# Mutating a helical minibinder against a DUF4258 protein

The target, a DUF4258 domain-containing protein from Thermodesulfobacteriota: MDLPYEPKKLETWIQEIRLLVSLEKVSLKKHCILRMRQRRISIDEFKEAMSHAKIVEYYQDDYPLPSALILGFTALGRPLHAVAALDQNSEMLWIITLYEPTIELWDDQFKNRK

The 64-residue starting binder: MTVDELEDRFDEAIAEIEAMGGSDAKKALKKIADSFMEEMKENGFSDEDYSYMKKLFRSEDDEL

The two are predicted to dock like this:
Amino acid sequence: MDLPYEPKKLETWIQEIRLLVSLEKVSLKKHCILRMRQRRISIDEFKEAMSHAKIVEYYQDDYPLPSALILGFTALGRPLHAVAALDQNSEMLWIITLYEPTIELWDDQFKNRK
Amino acid sequence: MTVDELEDRFDEAIAEIEAMGGSDAKKALKKIADSFMEEMKENGFSDEDYSYMKKLFRSEDDEL
């Protein structure tokens, strides 16, 4: 994955992620499921937030696939961060972990670390 | 040892670290991350499993 960072490619990348969420083509890692239980994040909250997700940080050099930190909001305004990798070969979105960011560590839009 | 067991140990360690709070939690996270990564290399875990655990530690640093 030696492609340079380009806004159009990232826009296509995040649009595909949103599509896969809407199609329920999502695989959650065991750790991610545990976090959802511990933080009381429902699958419906996850789907709502990630259906409108935006990229916070792109990890183009991640192995075996590039990944990104993505941000979405639940219907009630709860911010969620997820680490996601798009597997175009299997048309599957992998969610490695998921958490609710805090204003102690992130700015008020949850896009930049303090 | 399997990656499932390593993941369970990770989650147990993180629960203890979260109880510390502040800079103590961050220091403990780094120490545990270094220890886990070394153990994985010594026990022949795949590059994919190694990279997966690195992502978990990176994400936990962003959460702590």

The target's site combined a basic helical stretch (Lys30, His31, Leu34, Arg35, Arg39), strands carrying Tyr59, Ile96 and Tyr99, and loops carrying Lys29, Asp62, Tyr63, Trp106 and Arg113. The binder met it with helices 1 and 3. All complexes here were modelled, and every outcome is a prediction rather than a measurement. Each step was compared with the baseline, the best design up to that point.

## 1. Leu64Val

Leu64Val was predicted to be helpful and entered the baseline. Either side chain at the binder's tip only grazed target Leu105, and binder Asp62 lost its backbone hydrogen bond to target Trp106, so the contacts did not explain the gain.

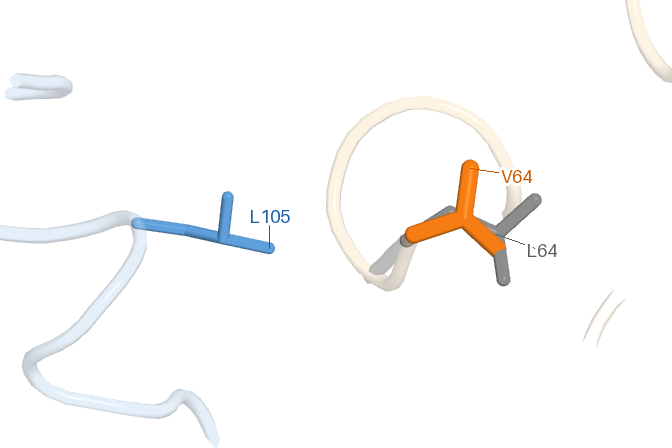
Leu64Val beside target Leu105, with the old side chain gray, the new one orange and target residues blue. Each close-up shows one of several predicted models, with close polar atoms joined by dashes; only those that persist from model to model count as bonds in the text.

## 2. Asp11Arg

Asp11Arg reduced predicted binding and was dropped. The aspartate had hydrogen-bonded to target His31. Arginine still lay against target Leu34, but gave up that bond and brought positive charge near target Lys30, probably a repulsive pairing.

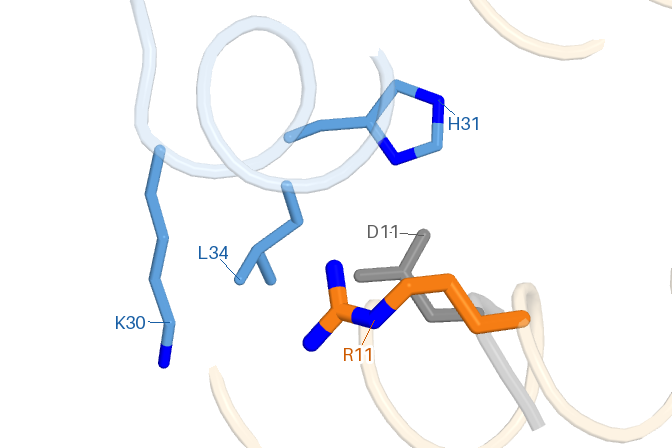
Asp11Arg with target Lys30, His31 and Leu34.

## 3. Glu18Arg

Glu18Arg was predicted to be harmful and was not kept. Salt bridges to target Arg35 and Arg39 gave way to a like charge beside Arg39, and binder Glu63 also lost its bridge to Arg35. This arginine pair evidently suited an acidic partner.

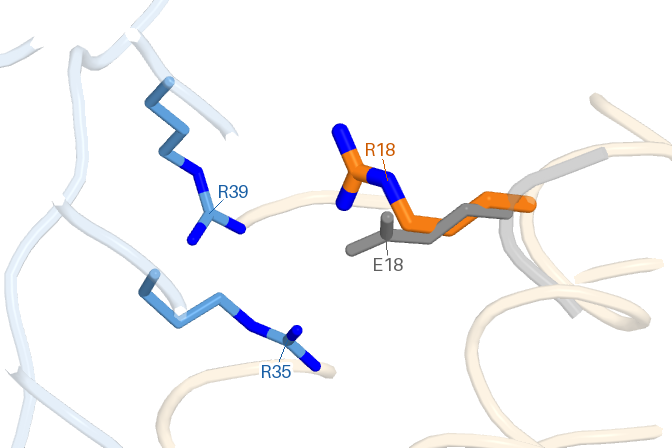
Glu18Arg with target Arg35 and Arg39.

## 4. Asp4Trp and Lys55Arg

With Asp4Trp and Lys55Arg, predicted binding fell sharply, and the pair was discarded. Asp4 had only brushed target Lys30, whereas Lys55 had rested against target Asp62 and Ile96 and hydrogen-bonded to the backbone of Tyr63. The variant could not be placed reliably, and neither mutation could be singled out.

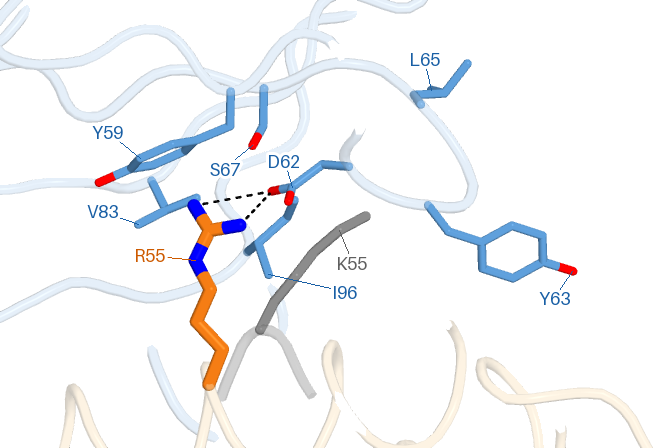
Lys55Arg with target residues including Asp62, Tyr63 and Ile96.

## 5. Glu7Val and Asp47Lys

Glu7Val with Asp47Lys was predicted to be very harmful, leaving the baseline as it was. Glu7 had lain against target His31 and hydrogen-bonded to its backbone, which a valine side chain cannot do. Asp47 had touched target Tyr63. No dependable binding arrangement emerged to show what replaced those contacts.

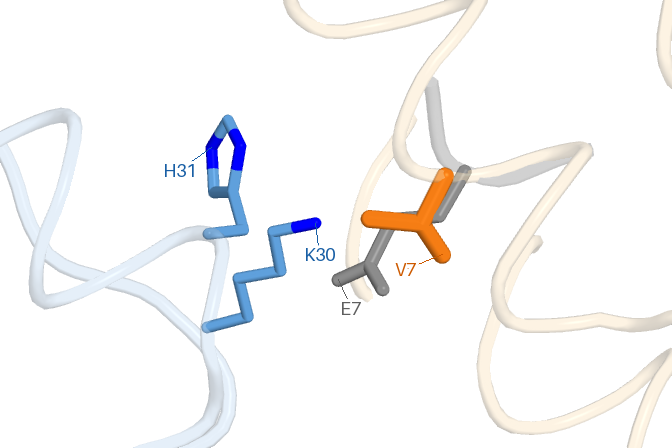
Glu7Val with target Lys30 and His31.

## 6. Glu7Asp and Glu48Asp

Glu7Asp and Glu48Asp greatly reduced predicted binding and were rejected; the binder's placement became uncertain. Both mutations preserved charge but shortened the side chain. That may have put target His31 beyond position 7's reach, or target Tyr63 and Pro64 beyond position 48's. Aspartate also favors helices less than glutamate does.

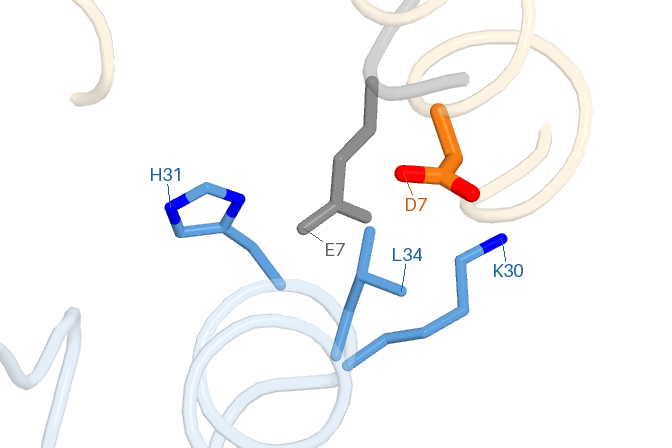
Glu7Asp, laid onto the baseline's pose, with target Lys30, His31 and Leu34.

## 7. Glu7Val and Glu63Asp

Glu7Val with Glu63Asp was predicted to do great harm and was set aside, again without a trustworthy model of the complex. Glu63 had bridged target Arg35 and Arg39 while leaning on Tyr99, a span aspartate might not manage. Still, Glu7Val was shared with step 5 and could have caused the loss.

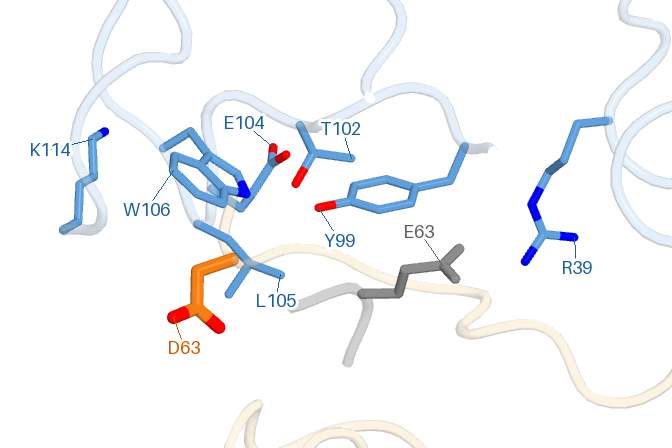
Glu63Asp, laid onto the baseline's pose, with target residues including Arg39, Tyr99 and Trp106.

## 8. Asp47Lys and Asp62Asn

Asp47Lys and Asp62Asn improved predicted binding, and both joined the baseline. Lys47 touched target Tyr63 as the aspartate had. Binder Asn62 traded a salt bridge with target Arg113 for hydrogen bonds to Arg113 and Tyr99, nestled against Tyr99 and Trp106, and restored the backbone bond to Trp106.

An amide both donates and accepts hydrogen bonds, making Asn62 a plausible, though unisolated, source of the gain. Lys47's acceptance here also cast suspicion on Val7 in step 5.

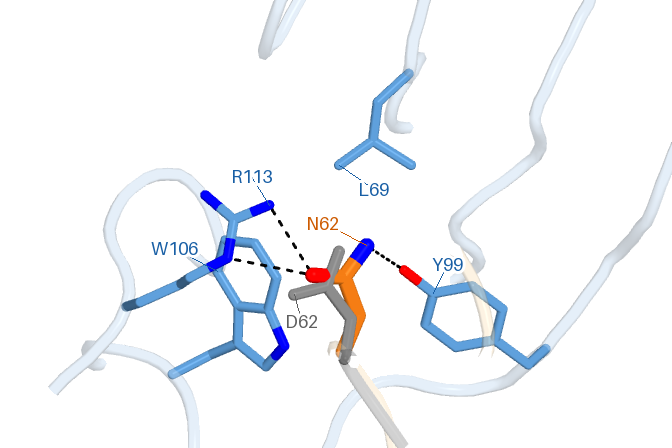
Asp62Asn with target Leu69, Tyr99, Trp106 and Arg113.

## 9. Tyr52Lys

Predicted binding was much reduced by Tyr52Lys, which was dropped. The tyrosine ring had sat against target Lys29 and Ile96. The variant found no convincing placement, presumably because a flexible cation replaced that flat surface poorly, especially beside another lysine.

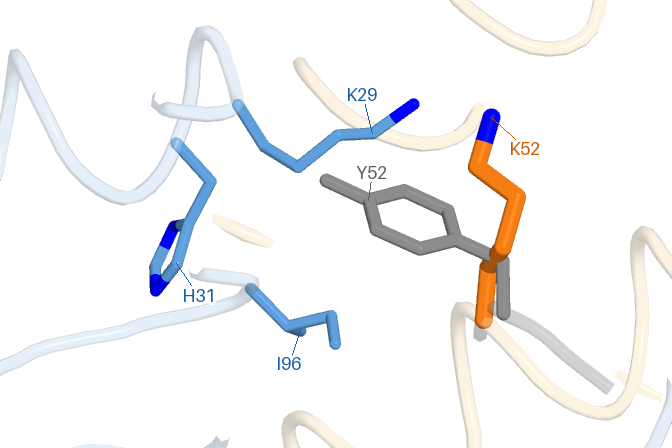
Tyr52Lys, laid onto the baseline's pose, with target Lys29, His31 and Ile96.

## 10. Asp8Gln, Lys55Arg and Leu56Val

Together, Asp8Gln, Lys55Arg and Leu56Val were predicted to be strongly harmful, and none was kept. Gln8 lost the salt bridge to target Lys30. Arg55 stayed against target Asp62 and Ile96 but lost the bond to Tyr63's backbone, while Val56 still touched target His31.

Binder Ser59 and Glu60 gained contacts, but Glu18 and Glu63 lost bridges to target Arg39 and Arg35, respectively, and Asn62 lost its backbone bond to target Trp106. The damage seemed spread across the interface.

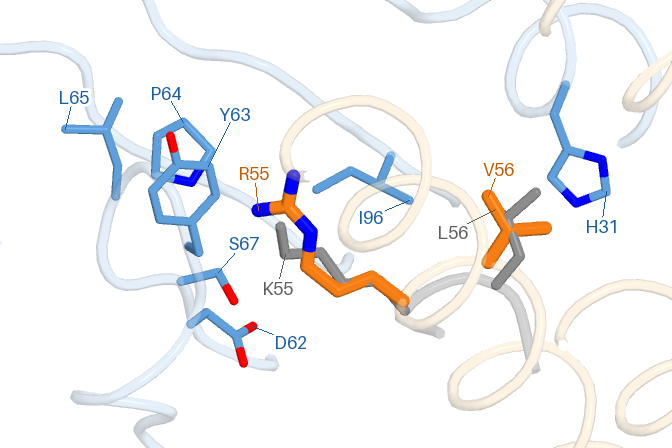
Lys55Arg and Leu56Val with target residues including His31, Asp62, Tyr63 and Ile96.

## 11. Ile14Ala, Phe36Ile and Asp61Ala

Ile14Ala, Phe36Ile and Asp61Ala left predicted binding about unchanged and were not adopted. Ile14 had skimmed target His31 and Arg35, and alanine skimmed only Arg35. The other positions had no lasting target contact. Binder Phe10 came off His31 at little apparent cost.

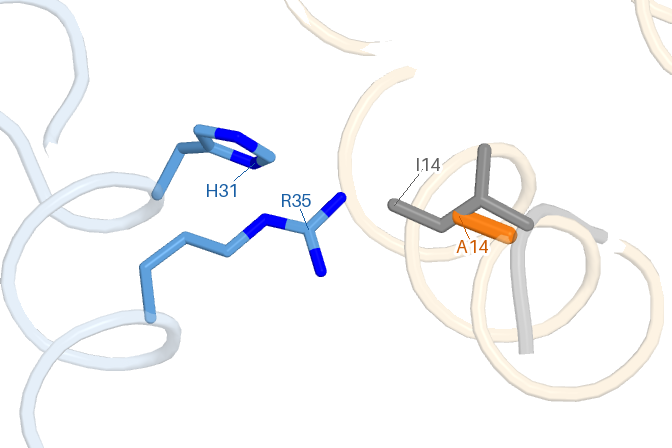
Ile14Ala with target His31 and Arg35.

## 12. Asp8Glu and Asp11Glu

Asp8Glu with Asp11Glu was predicted to be harmless but no better, so the baseline stood. Glu11 kept the contacts with target His31 and Leu34 and reached Arg35 as well. However, binder Glu18 and Glu63 lost their bridges to that arginine, Glu8 let go of target Lys30, and Glu7 lay less closely against His31. Gains and losses may have cancelled.

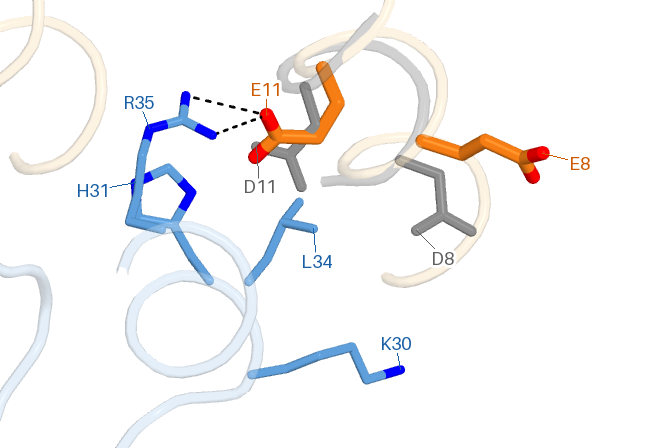
Asp8Glu and Asp11Glu with target Lys30, His31, Leu34 and Arg35.

## 13. Glu7Leu, Ala19Lys and Glu38Ser

Predicted binding was essentially unchanged by Glu7Leu, Ala19Lys and Glu38Ser, which were not retained. Leu7 left target His31, and positions 19 and 38 stayed off the interface. Binder Asp4 took over target Lys30 from Asp8, while binder Glu48 and Leu56 gained contacts with target Tyr63 and Thr97, respectively.

Glu7's contacts were therefore dispensable here. Leucine suits helices better than valine or aspartate, which might explain the contrast with steps 5 to 7, although the accompanying mutations differed.

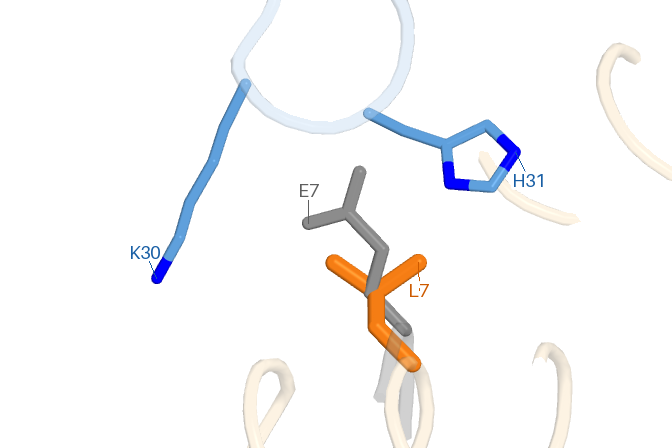
Glu7Leu with target Lys30 and His31.

## 14. Asn43Leu and Leu56Ile

Asn43Leu and Leu56Ile were predicted to be severely harmful and were discarded; how the variant would sit was unclear. Asn43 had made no consistent target contact, while Leu56 had rested on target His31. Isoleucine, like valine in step 10, branches near the backbone and may fit poorly here, but neither was tried alone.

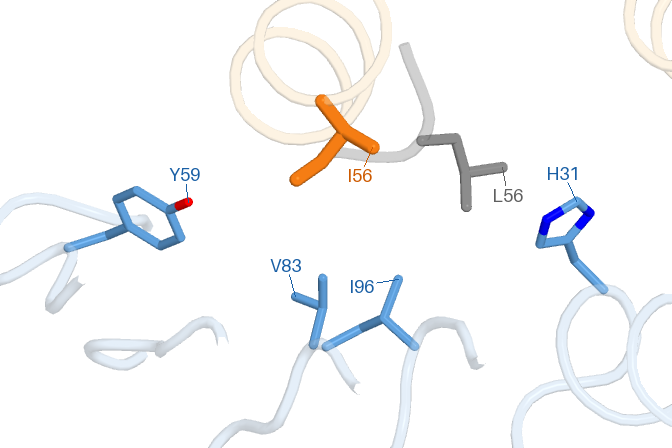
Leu56Ile, laid onto the baseline's pose, with target His31, Tyr59, Val83 and Ile96.

## 15. Arg58Ile, Ser59Gln and Glu60Thr

Arg58Ile, Ser59Gln and Glu60Thr cut predicted binding steeply and were rejected. Ile58 lost the contact with target Tyr59 and the salt bridge to target Asp62, and Thr60 lost the bridge to target Arg35. Gln59 newly engaged target Tyr59 and Val83, apparently too little compensation. Binder Lys55 formed a salt bridge with target Asp62 but surrendered its bond to Tyr63's backbone.

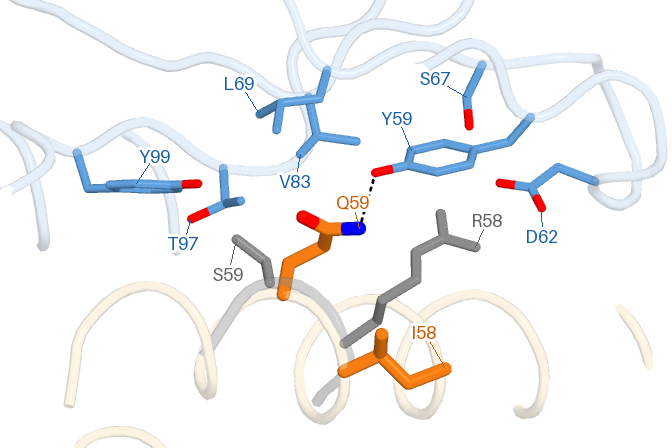
Arg58Ile and Ser59Gln with target residues including Tyr59, Asp62 and Val83.

## 16. Ala33Ser, Ser59Ala and Asp61Ala

Ala33Ser, Ser59Ala and Asp61Ala were predicted to be helpful and entered the baseline together. Positions 33 and 61 stayed clear of the target, and Ala59, like serine, only grazed target Val83, Thr97 and Tyr99. Binder Ile14 now settled against target Arg35. The alanines may have steadied helix 3, but no mutation was isolated and the contacts explained little.

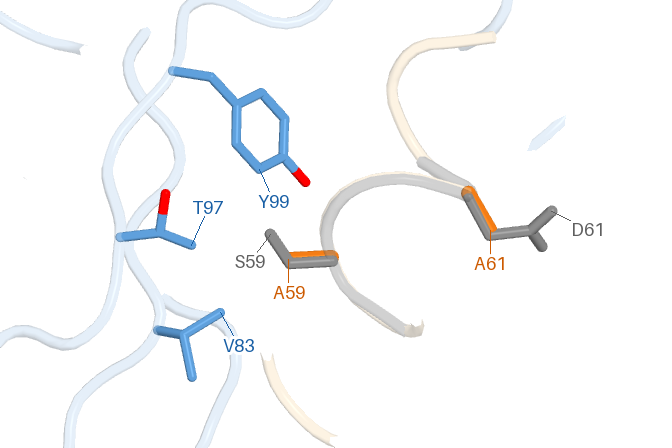
Ser59Ala and Asp61Ala with target Val83, Thr97 and Tyr99.

## 17. Arg9Met

Arg9Met was predicted to be harmless, without benefit, and was not kept. Neither residue engaged the target. Binder Glu7 lost its bond to the backbone of target His31, again suggesting that this bond mattered little.

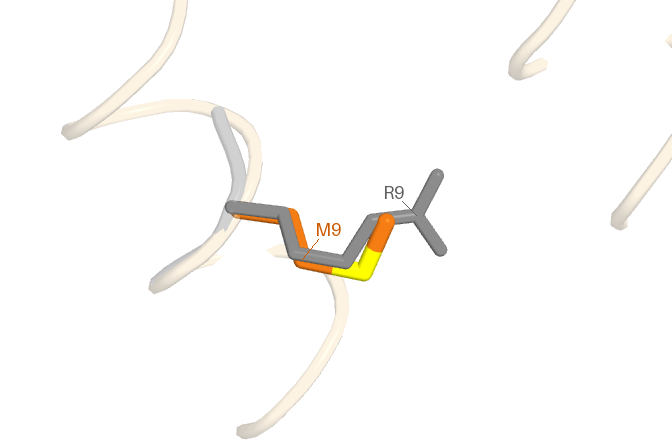
Arg9Met, with no target residue close enough to be drawn.

## 18. Tyr52Trp

Tyr52Trp greatly reduced predicted binding and was dropped. Tryptophan kept the contacts with target Lys29 and Ile96 and added Trp94, and other helix 3 residues gained contacts too. In helix 1, however, Glu7 came away from target His31 and Ile14 from target Arg35. The larger ring may have shifted the binder, though those losses hardly explained so large a drop.

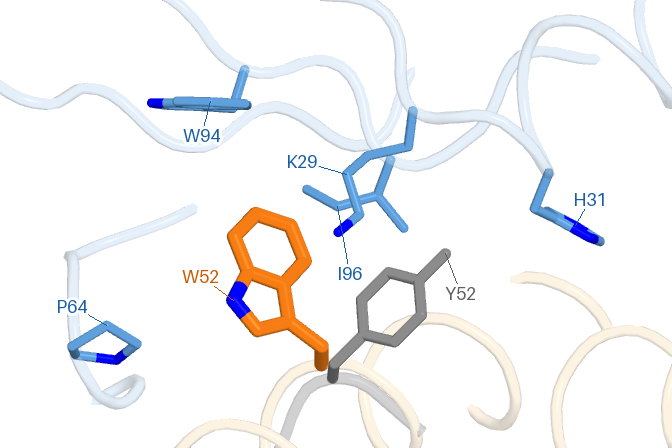
Tyr52Trp with target Lys29, His31, Pro64, Trp94 and Ile96.

## The final design

The best design came from step 16: MTVDELEDRFDEAIAEIEAMGGSDAKKALKKISDSFMEEMKENGFSKEDYSYMKKLFRAEANEV

It carried Ala33Ser, Asp47Lys, Ser59Ala, Asp61Ala, Asp62Asn and Leu64Val. Its predicted binding was far better than the starting binder's, and its interface was modelled with confidence.

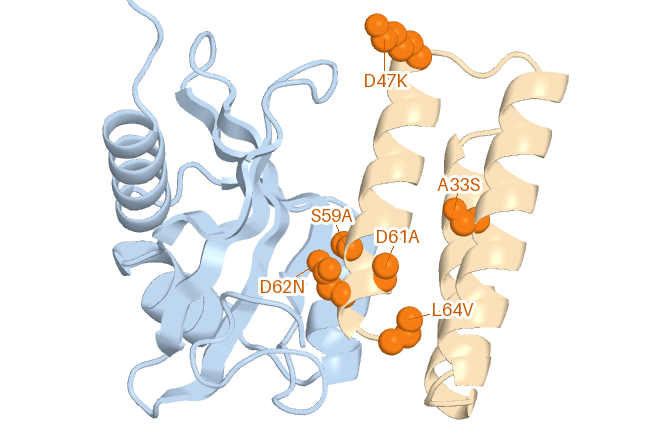
The final complex, with the target pale blue, the binder pale orange and side chains that differ from the start as orange spheres.

## What this target wants

The predictions favored acids facing the target's basic helix: binder Asp or Glu at 11 against His31, and Glu18, Glu60 and Glu63 around Arg35 and Arg39. They disfavored arginine at 11 or 18. Binder position 52 preferred tyrosine against target Lys29 and Ile96, with lysine and tryptophan each strongly disfavored.

On the less certain evidence of combined mutations, the predictions favored binder Lys55 and Arg58 beside target Asp62, Leu56 on target His31, a small residue at 59, and Asn62 among target Tyr99, Trp106 and Arg113. They argued against valine or aspartate at 7, arginine at 55, and valine or isoleucine at 56.